Engineer: The target is a MarR family winged helix-turn-helix transcriptional regulator from Paenibacillus ehimensis.

Target sequence: MQGGRGDANPLGRLILEIRRLERNPRHYGGVGPLTPTEIHTIDAIGREDGILMSELAARLGITKGAATQIIGRLEAKALVRRTPHPGDSRSVIVSLAEQGKAAHKAHEELHRSFYNQLRAELGAEGISTFEEGIEKFIAFLKK

Starting nanobody, numbered sequentially along the chain: EVQLVESGGGLVQAGGSLRLSCVASGIGASLDYAAWYRQPPGNERDWVATINRDNTYYADSVKGRFTVSRDNAKNTLYLQMNSLEPEDTATYYCWDDDNAIWGQGTLVTVSS

The predicted pose of the binder on its target:
Amino acid sequence: MQGGRGDANPLGRLILEIRRLERNPRHYGGVGPLTPTEIHTIDAIGREDGILMSELAARLGITKGAATQIIGRLEAKALVRRTPHPGDSRSVIVSLAEQGKAAHKAHEELHRSFYNQLRAELGAEGISTFEEGIEKFIAFLKK
Amino acid sequence: EVQLVESGGGLVQAGGSLRLSCVASGIGASLDYAAWYRQPPGNERDWVATINRDNTYYADSVKGRFTVSRDNAKNTLYLQMNSLEPEDTATYYCWDDDNAIWGQGTLVTVSS
């Protein structure tokens, strides 16, 4: 790809691909369509007993209002449940519905498959270097 | 054991209407948190509509054309489909979250 290389280095191309997936969401374990934001939120909720909406927002690094809107979209898709906190009616516990658990499991398997493939291509040290590079880029962006 | 049986599918011309039914039977049968999905030929299942107690939700592609409802006395979930388009062609499945069970599906074919 001649003239195109200067327009979209690997990091820039990654950002564009994530935006493309947001517009063209995909299925996880026969569940979908789901955007990267939606499947990442499902991962953050986890398959266990549920999480307070405030704790979920903190895990995602977003406001409670933004988390509430994402959870509304997931609930509309029958992927999560909201229940009142037993000791405080203003607090909300979010847990995965059964289809949300299926999506969570499929996404874990996809992530594991990606890393197994990457390990085969780059080796264990190559993976360590890759992850270190990612962390350095994240730190640069936070400045 | 809970079973879901969909019915009401068939062949219809574009612009037409169909009403799908999903009857839940068995001990513990409930449609309090239930959804319709559809699987176009050669594709994965896509979410269509959800009923969660008294709230209803719709995919953008069907909003304004489809209506989900429930009759608790008959343990039946309905999907009223109006203004059907060829892209609505799919096998339609009922999902009951409380029992984690799918129905067998009912085929809807919309011809131009």
């Amino acid at each position: 790809m001649q003239g195109g290389r200067g327009d979209a280095n690997p990091l820039g191309r990654l950002i564009l691909e994530i935006r493309r997936l947001e517009r063209n969401p995909r299925h996880y374990g026969g569940v979908g369509p789901l955007t990267p934001t939606e499947i990442h939120t499902i991962d953050a909720i986890g398959r266990e007993d549920g999480i307070l909406m405030s704790e979920l927002a903190a895990r995602l690094g977003i406001t409670k209002g933004a988390a509430t809107q994402i959870i509304g979209r997931l609930e509309a898709k029958a992927l999560v449940r909201r229940t009142p906190h037993p000791g405080d009616s203003r607090s909300v516990i979010v847990s995965l519905a059964e289809q949300g658990k299926a999506a969570h499991k499929a996404h874990e398997e996809l992530h594991r498959s990606f890393y197994n493939q990457l390990r085969a291509e780059l080796g264990a040290e190559g993976i360590s270097t890759f992850e270190e590079g990612i962390e350095k880029f994240i730190a640069f962006l936070k400045k | 054991e809970v079973q879901l049986v969909e019915s009401g599918g068939g062949l219809v011309q574009a612009g037409g209407s169909l009403r799908l039914s999903c009857v839940a039977s068995g001990i513990g049968a409930s449609l309090d948190y239930a959804a319709w999905y559809r699987q176009p030929p050669g594709n994965e299942r896509d979410w269509v509509a959800t009923i969660n107690r008294d709230n209803t939700y719709y995919a953008d592609s069907v909003k304004g054309r489809f209506t989900v409802s429930r009759d608790n006395a008959k343990n039946t979930l309905y999907l009223q489909m109006n203004s059907l388009e060829p892209e609505d062609t799919a096998t339609y499945y009922c999902w009951d979250d409380d029992n984690a069970i799918w129905g067998q599906g009912t085929l809807v074919t919309v011809s131009s």

Analyst: None of these binders has been made or tested, so every structure and binding effect is a prediction.

Engineer: The binder's N52, in CDR2, hydrogen-bonds to the target's E75. Could N52G strengthen predicted binding?

Analyst: No, it's predicted to reduce binding. The mutant has no reliable modelled pose. Glycine removes the hydrogen-bonding amide and may also loosen the loop.

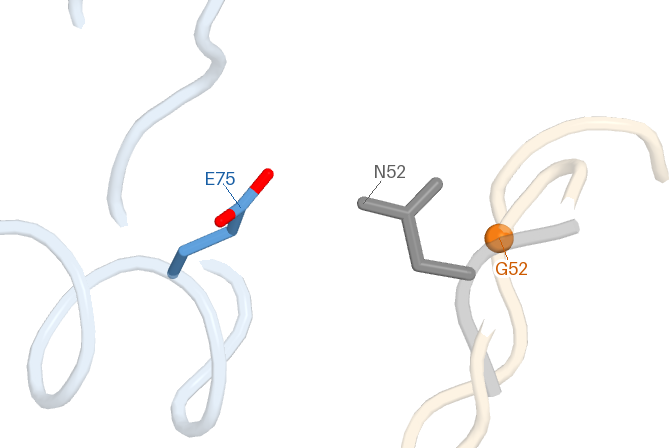
N52G near the target's E75, with the old side chain gray, the new one orange and target residues blue. Each close-up shows one of several predicted models, with close polar atoms joined by dashes; the text goes by what most predictions agree on, which may be fewer bonds.

Engineer: T50, also in CDR2, hydrogen-bonds to the backbone of the target's A76. What happens to binding with T50N?

Analyst: It's expected to go down, and the binder's placement becomes uncertain. Asparagine can donate a hydrogen bond too, but its reach and shape may suit this backbone less well than threonine's hydroxyl.

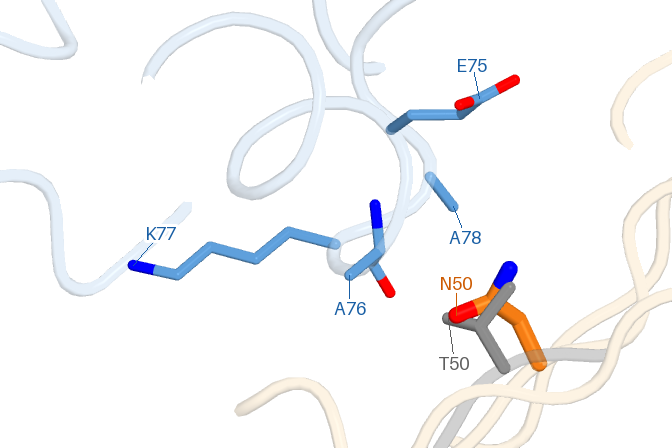
T50N beside the target's E75, A76, K77 and A78.

Engineer: A35 in CDR1 grazes the target's A78, while T50 and Y57 in CDR2 both meet its A76. Is A35F with T50I and Y57V an upgrade over the parent sequence?

Analyst: No, it's a predicted downgrade, with no dependable pose. Isoleucine lacks the hydroxyl, valine offers less packing surface and phenylalanine may crowd the interface. Any of them could be responsible.

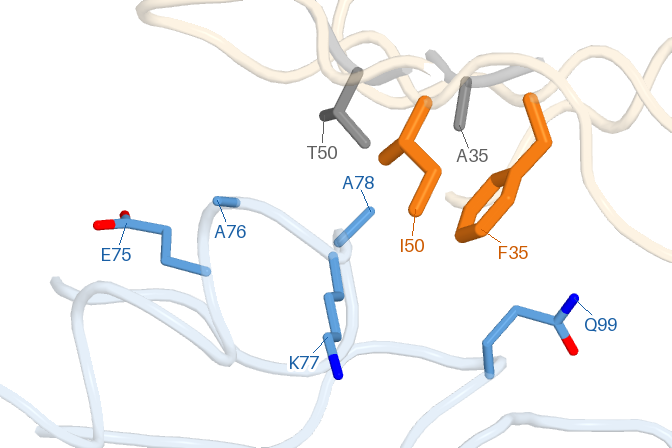
T50I and A35F with the target's E75 to A78 and Q99.

Engineer: Y33 in CDR1 rests on the target's R81, A35 brushes its A78, and A100 in CDR3 lies against its E98. What's the verdict on Y33L, A35V and A100I together?

Analyst: Favourable: predicted binding improves, and this becomes the parent sequence. L33 sits against the target's A78, while V35 and I100 keep their predecessors' contacts. The binder's Y37, W47 and N52 lose their hydrogen bonds to the target. Better nonpolar packing may compensate, but the contacts don't clearly explain the gain.

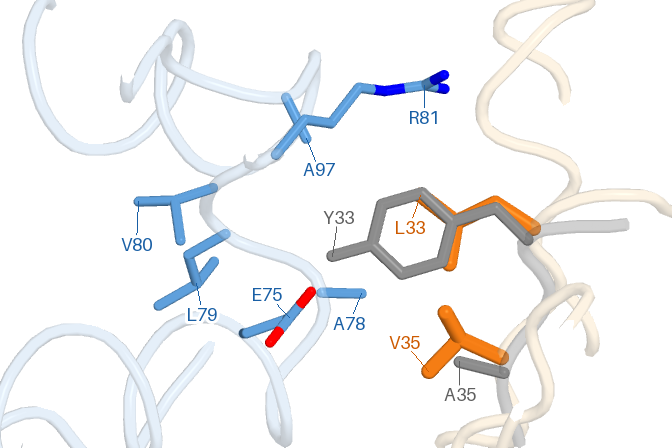
Y33L and A35V near the target's E75, A78 to R81 and A97.

Engineer: With L33 now against the target's A78, would binding get stronger if the binder carried L33Y?

Analyst: No, it's predicted to weaken sharply, leaving no convincing pose. The starting design has tyrosine here, so its fit seems to depend on the other residues present.

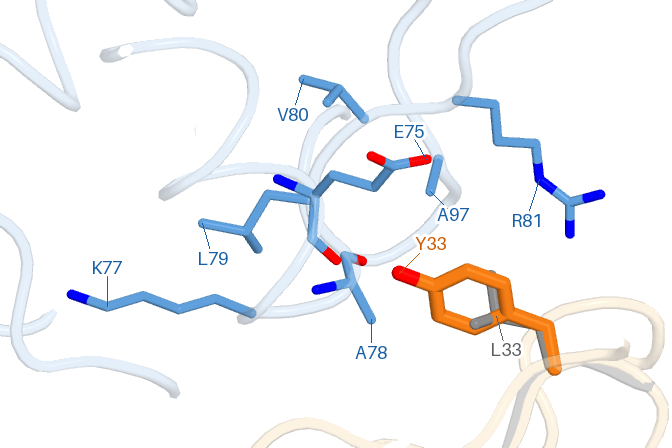
L33Y, laid onto the earlier design's pose, near the target's E75, K77 to R81 and A97.

Engineer: The binder's D98, in CDR3, forms a salt bridge with the target's R81. Could D98N boost predicted affinity?

Analyst: No, it's predicted to reduce binding a great deal, and no clear pose emerges. Asparagine keeps the shape but drops the negative charge, which this parent sequence may rely on.

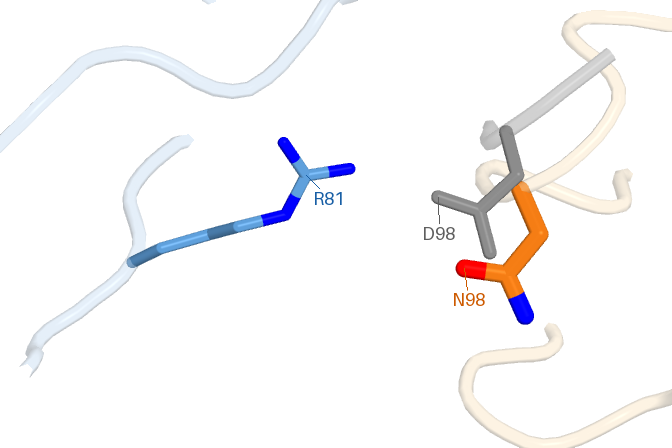
D98N beside the target's R81.

Engineer: L33 touches the target's A78, D98 pairs with its R81, and N52 now has no steady contact. What happens with L33Y, N52H and D98N combined?

Analyst: Predicted binding goes up, and this is the new parent sequence. Y33 hydrogen-bonds to the backbone of the target's E75 and V80 and packs against A78 and R81. H52 leans on the target's E75, and N98 hydrogen-bonds to R81. The binder's framework R45 also gains backbone hydrogen bonds with the target's G30 and G32.

L33Y and D98N are each predicted to hurt alone, so the substitutions appear to depend on one another. Histidine may help seat the tyrosine, but no mutant isolates its role.

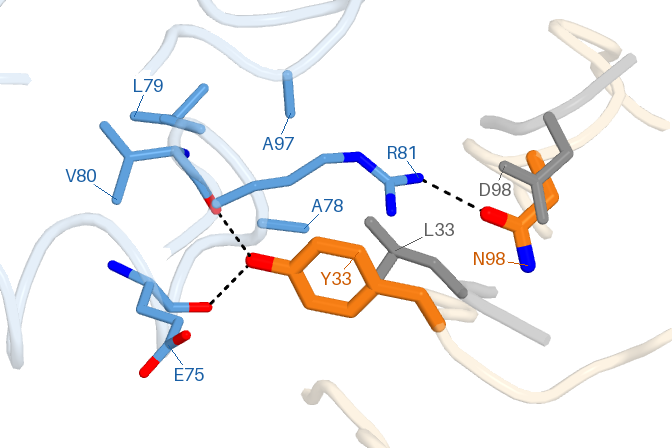
L33Y and D98N with the target's E75, A78 to R81 and A97.

Engineer: V35 skims the target's A78 and Y57 covers its A76. The binder's D97, in CDR3, salt-bridges the target's R81, packs against A97 and E98, and hydrogen-bonds to the E98 backbone. Is V35A with Y57L and D97T an upgrade?

Analyst: No, it's a large predicted downgrade, without a settled pose. Threonine cannot supply the salt bridge, and the other two substitutions trim packing surface. Their effects can't be separated.

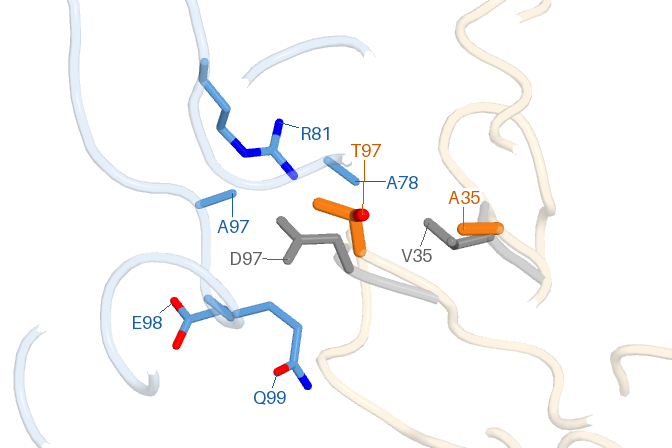
D97T and V35A, laid onto the earlier design's pose, near the target's A78, R81, A97, E98 and Q99.

Engineer: Y33 bonds to the target's backbone at E75 and V80, N98 bonds to its R81, and I100 touches its E98. What's the verdict on Y33M, N98D and I100L?

Analyst: Unfavourable, with much weaker predicted binding. M33 keeps only the packing on the target's A78, as methionine has no hydroxyl to offer. L100 still touches the target's E98, but D98 finds no steady partner despite its charge. The binder's W95 loses its packing on the target's E98, and D97 loses its A97 contact and backbone hydrogen bond, suggesting that CDR3 shifts.

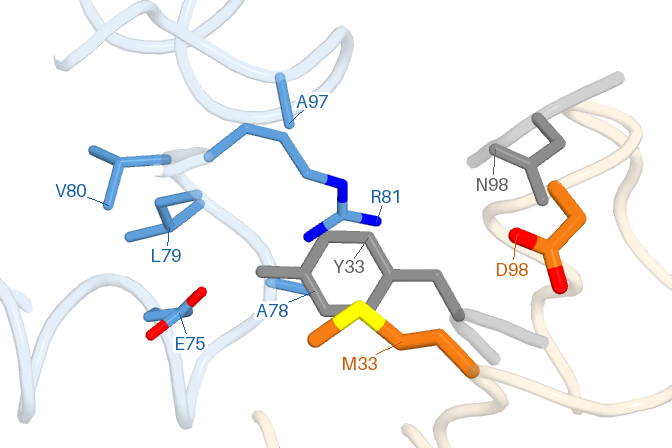
Y33M and N98D near the target's E75, A78 to R81 and A97.

Engineer: V35 only just reaches the target's A78. If the binder carried V35L, would binding get stronger?

Analyst: No, it's expected to weaken greatly. Leucine does pack against the target's K77 and A78, but the binder's Y33 loses its hold on V80 and R81, and W95 comes off the target's E98. The extra bulk probably pushes more valuable contacts apart.

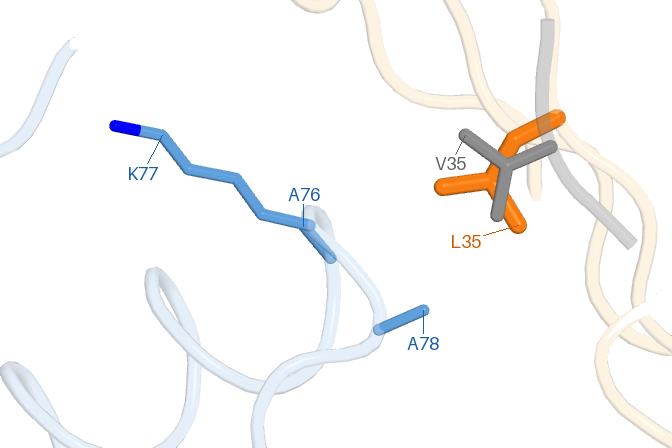
V35L beside the target's A76, K77 and A78.

Engineer: Y57 rests on the target's A76, N98 bonds to its R81, and I100 meets its E98. Could Y57P, N98I and I100A improve predicted binding?

Analyst: No, computed binding falls steeply, and the pose is unresolved. Proline removes the aromatic ring and may distort the backbone, while isoleucine's side chain cannot hydrogen-bond to arginine. This mutant says little about any one substitution.

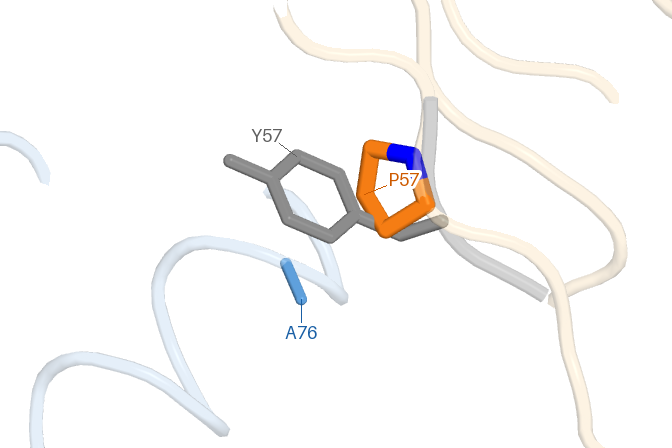
Y57P next to the target's A76.

Engineer: H52 contacts the target's E75, W95 in CDR3 lies across its E98 and Q99, and D97 holds its R81. What happens with H52R, W95S and D97E?

Analyst: Modelled binding goes far down, with no trustworthy pose. Arginine looks suited to the target's E75 and glutamate keeps the charge, but both may be too long. Serine also gives up tryptophan's broad packing face.

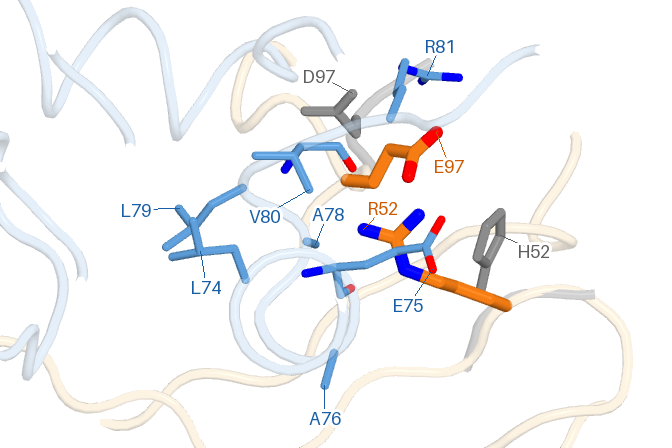
D97E and H52R, laid onto the earlier design's pose, near the target's L74 to A76 and A78 to R81.

Engineer: I100 packs against the target's E98. Is I100A by itself an upgrade?

Analyst: Yes, it's a predicted upgrade and becomes the parent sequence. Alanine keeps that contact, and the binder's D97 gains a hydrogen bond to the backbone of the target's Q99. The smaller side chain may let CDR3 settle closer.

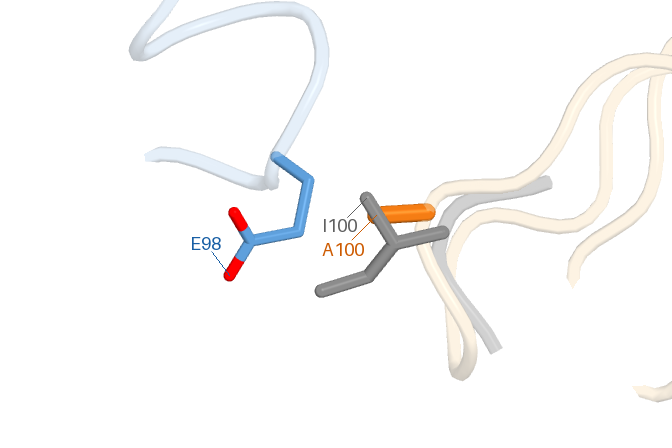
I100A beside the target's E98.

Engineer: A34, in CDR1, makes no lasting contact with the target. What's the verdict on A34V?

Analyst: Neutral. Predicted binding is about unchanged, so the parent sequence stays. Valine makes no steady contact either, which probably explains the tolerance.

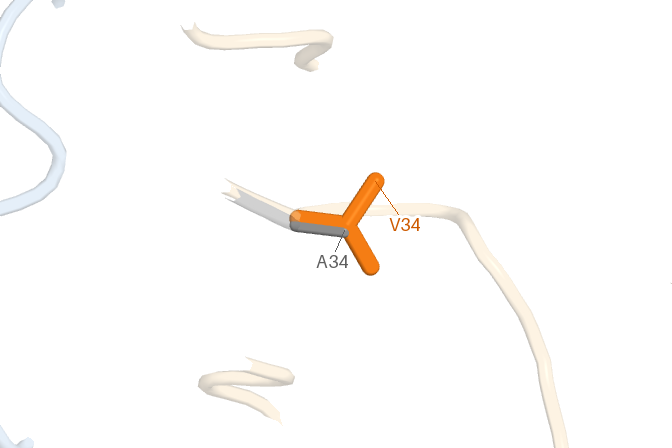
A34V, with no target residue close enough to be drawn.

Engineer: Y33 grips the target's backbone at E75 and V80, H52 now only brushes E75, and D97 ties together the target's R81, E98 and Q99. Would binding get stronger with Y33V, H52N and D97S?

Analyst: No, it's predicted to weaken severely, and the binder has no reliable placement. Valine lacks tyrosine's ring and hydroxyl, and serine lacks aspartate's charge, so two anchors may go at once. The part played by H52N is unclear.

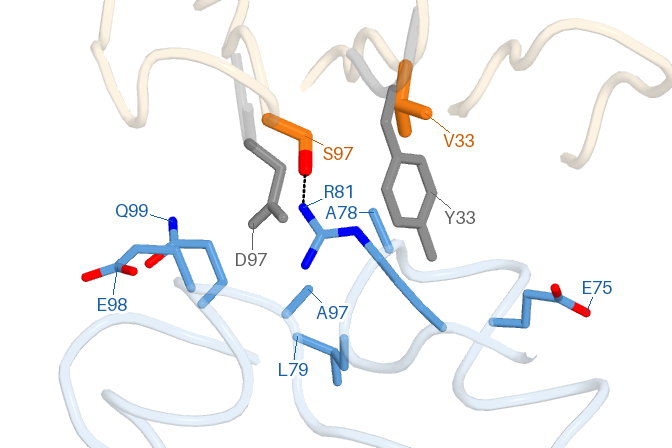
D97S and Y33V near the target's E75, A78, L79, R81 and A97 to Q99.

Engineer: V35 grazes the target's A78, T50 bonds to its A76 backbone, and D97 pairs with its R81. Could V35A, T50E and D97N raise predicted affinity?

Analyst: No, they're expected to lower it considerably, and no firm pose appears. Glutamate is a poor donor to a backbone carbonyl and brings negative charge near the target's E75. Asparagine forfeits the salt bridge. Either could matter, as could the smaller alanine.

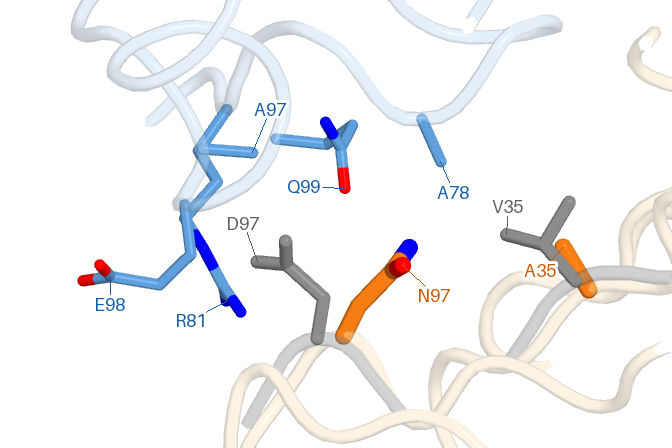
D97N and V35A, laid onto the earlier design's pose, near the target's A78, R81 and A97 to Q99.

Engineer: A34 has no steady contact, V35 skims the target's A78, and Y57 lies on its A76. What happens with A34V, V35A and Y57L?

Analyst: Predicted binding drops a long way, with the pose left uncertain. Since A34V alone is neutral, suspicion falls on reduced packing at binder positions 35 and 57, or on the combination.

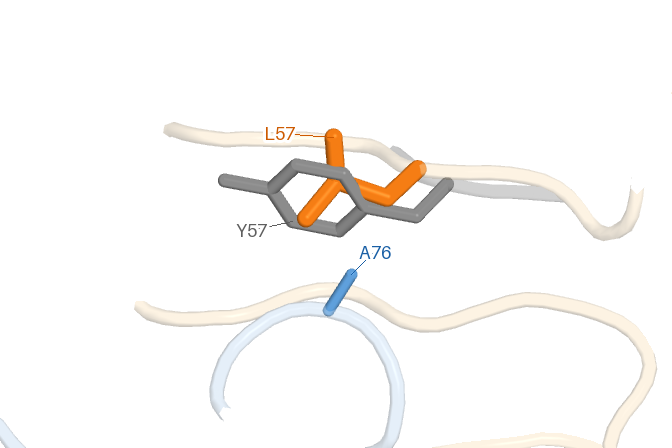
Y57L beside the target's A76.

Engineer: Y33, D97 and N98 all touch the target's R81, through packing, a salt bridge and a hydrogen bond respectively. Is Y33N with D97N and N98K an upgrade?

Analyst: No, it's a major predicted downgrade, with no credible pose. Together they remove a ring and a negative charge beside the target's arginine and add a positive charge that probably repels it.

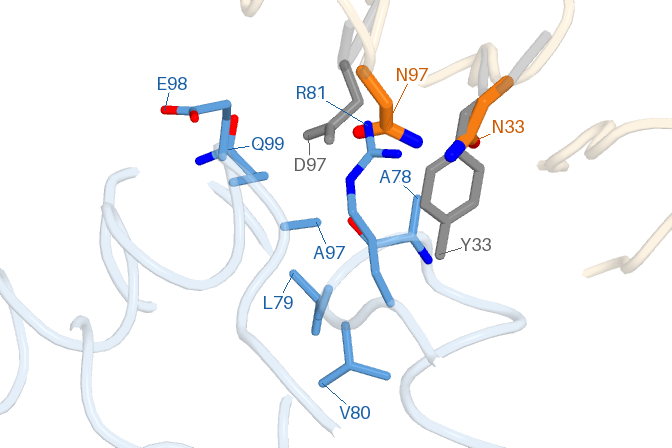
D97N and Y33N, laid onto the earlier design's pose, near the target's A78 to R81 and A97 to Q99.

Engineer: Which design comes out best overall?

Analyst: The one that differs from the start by A35V, N52H and D98N. It has a confidently modelled interface and far better predicted binding.

Its sequence is: EVQLVESGGGLVQAGGSLRLSCVASGIGASLDYAVWYRQPPGNERDWVATIHRDNTYYADSVKGRFTVSRDNAKNTLYLQMNSLEPEDTATYYCWDDNNAIWGQGTLVTVSS

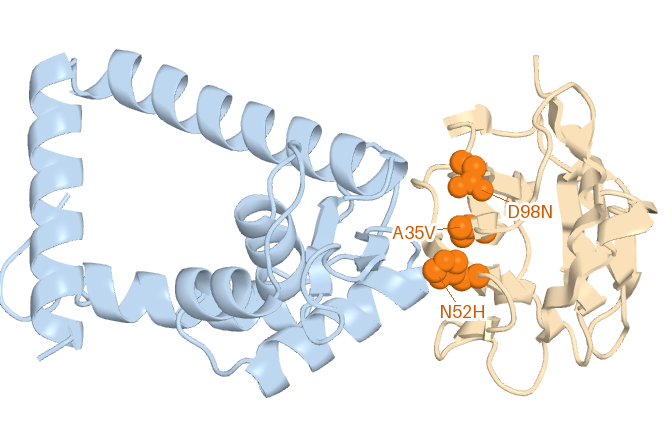
The whole final complex, with the target pale blue, the binder pale orange and side chains that differ from the start as orange spheres.

Engineer: What does this target want from a binder?

Analyst: The predictions favour surrounding the target's R81 with the binder's Y33, D97 and N98. Tyrosine supplies a ring and hydrogen bonds to the target's E75 and V80 backbone. Aspartate supplies the salt bridge and bonds to the target's E98 and Q99 backbone. Neutral N98 is favoured only in company with Y33 and H52, though the histidine itself makes little contact.

At the target's A76, they favour a small hydroxyl at binder position 50 and an aromatic ring at 57. Along the target's E98 and Q99, the binder's W95 provides broad packing, and position 100 does better as alanine than isoleucine. The evidence for Y57, W95 and D97 comes from contacts and combined substitutions only. The binder's framework contributes too: Y37, E44 to W47 and W102 engage the target's loop from H27 to G32, partly backbone to backbone.

The predictions argue against going bulkier than valine at binder position 35, replacing T50, or stripping the aromatic and acidic side chains from around the target's R81.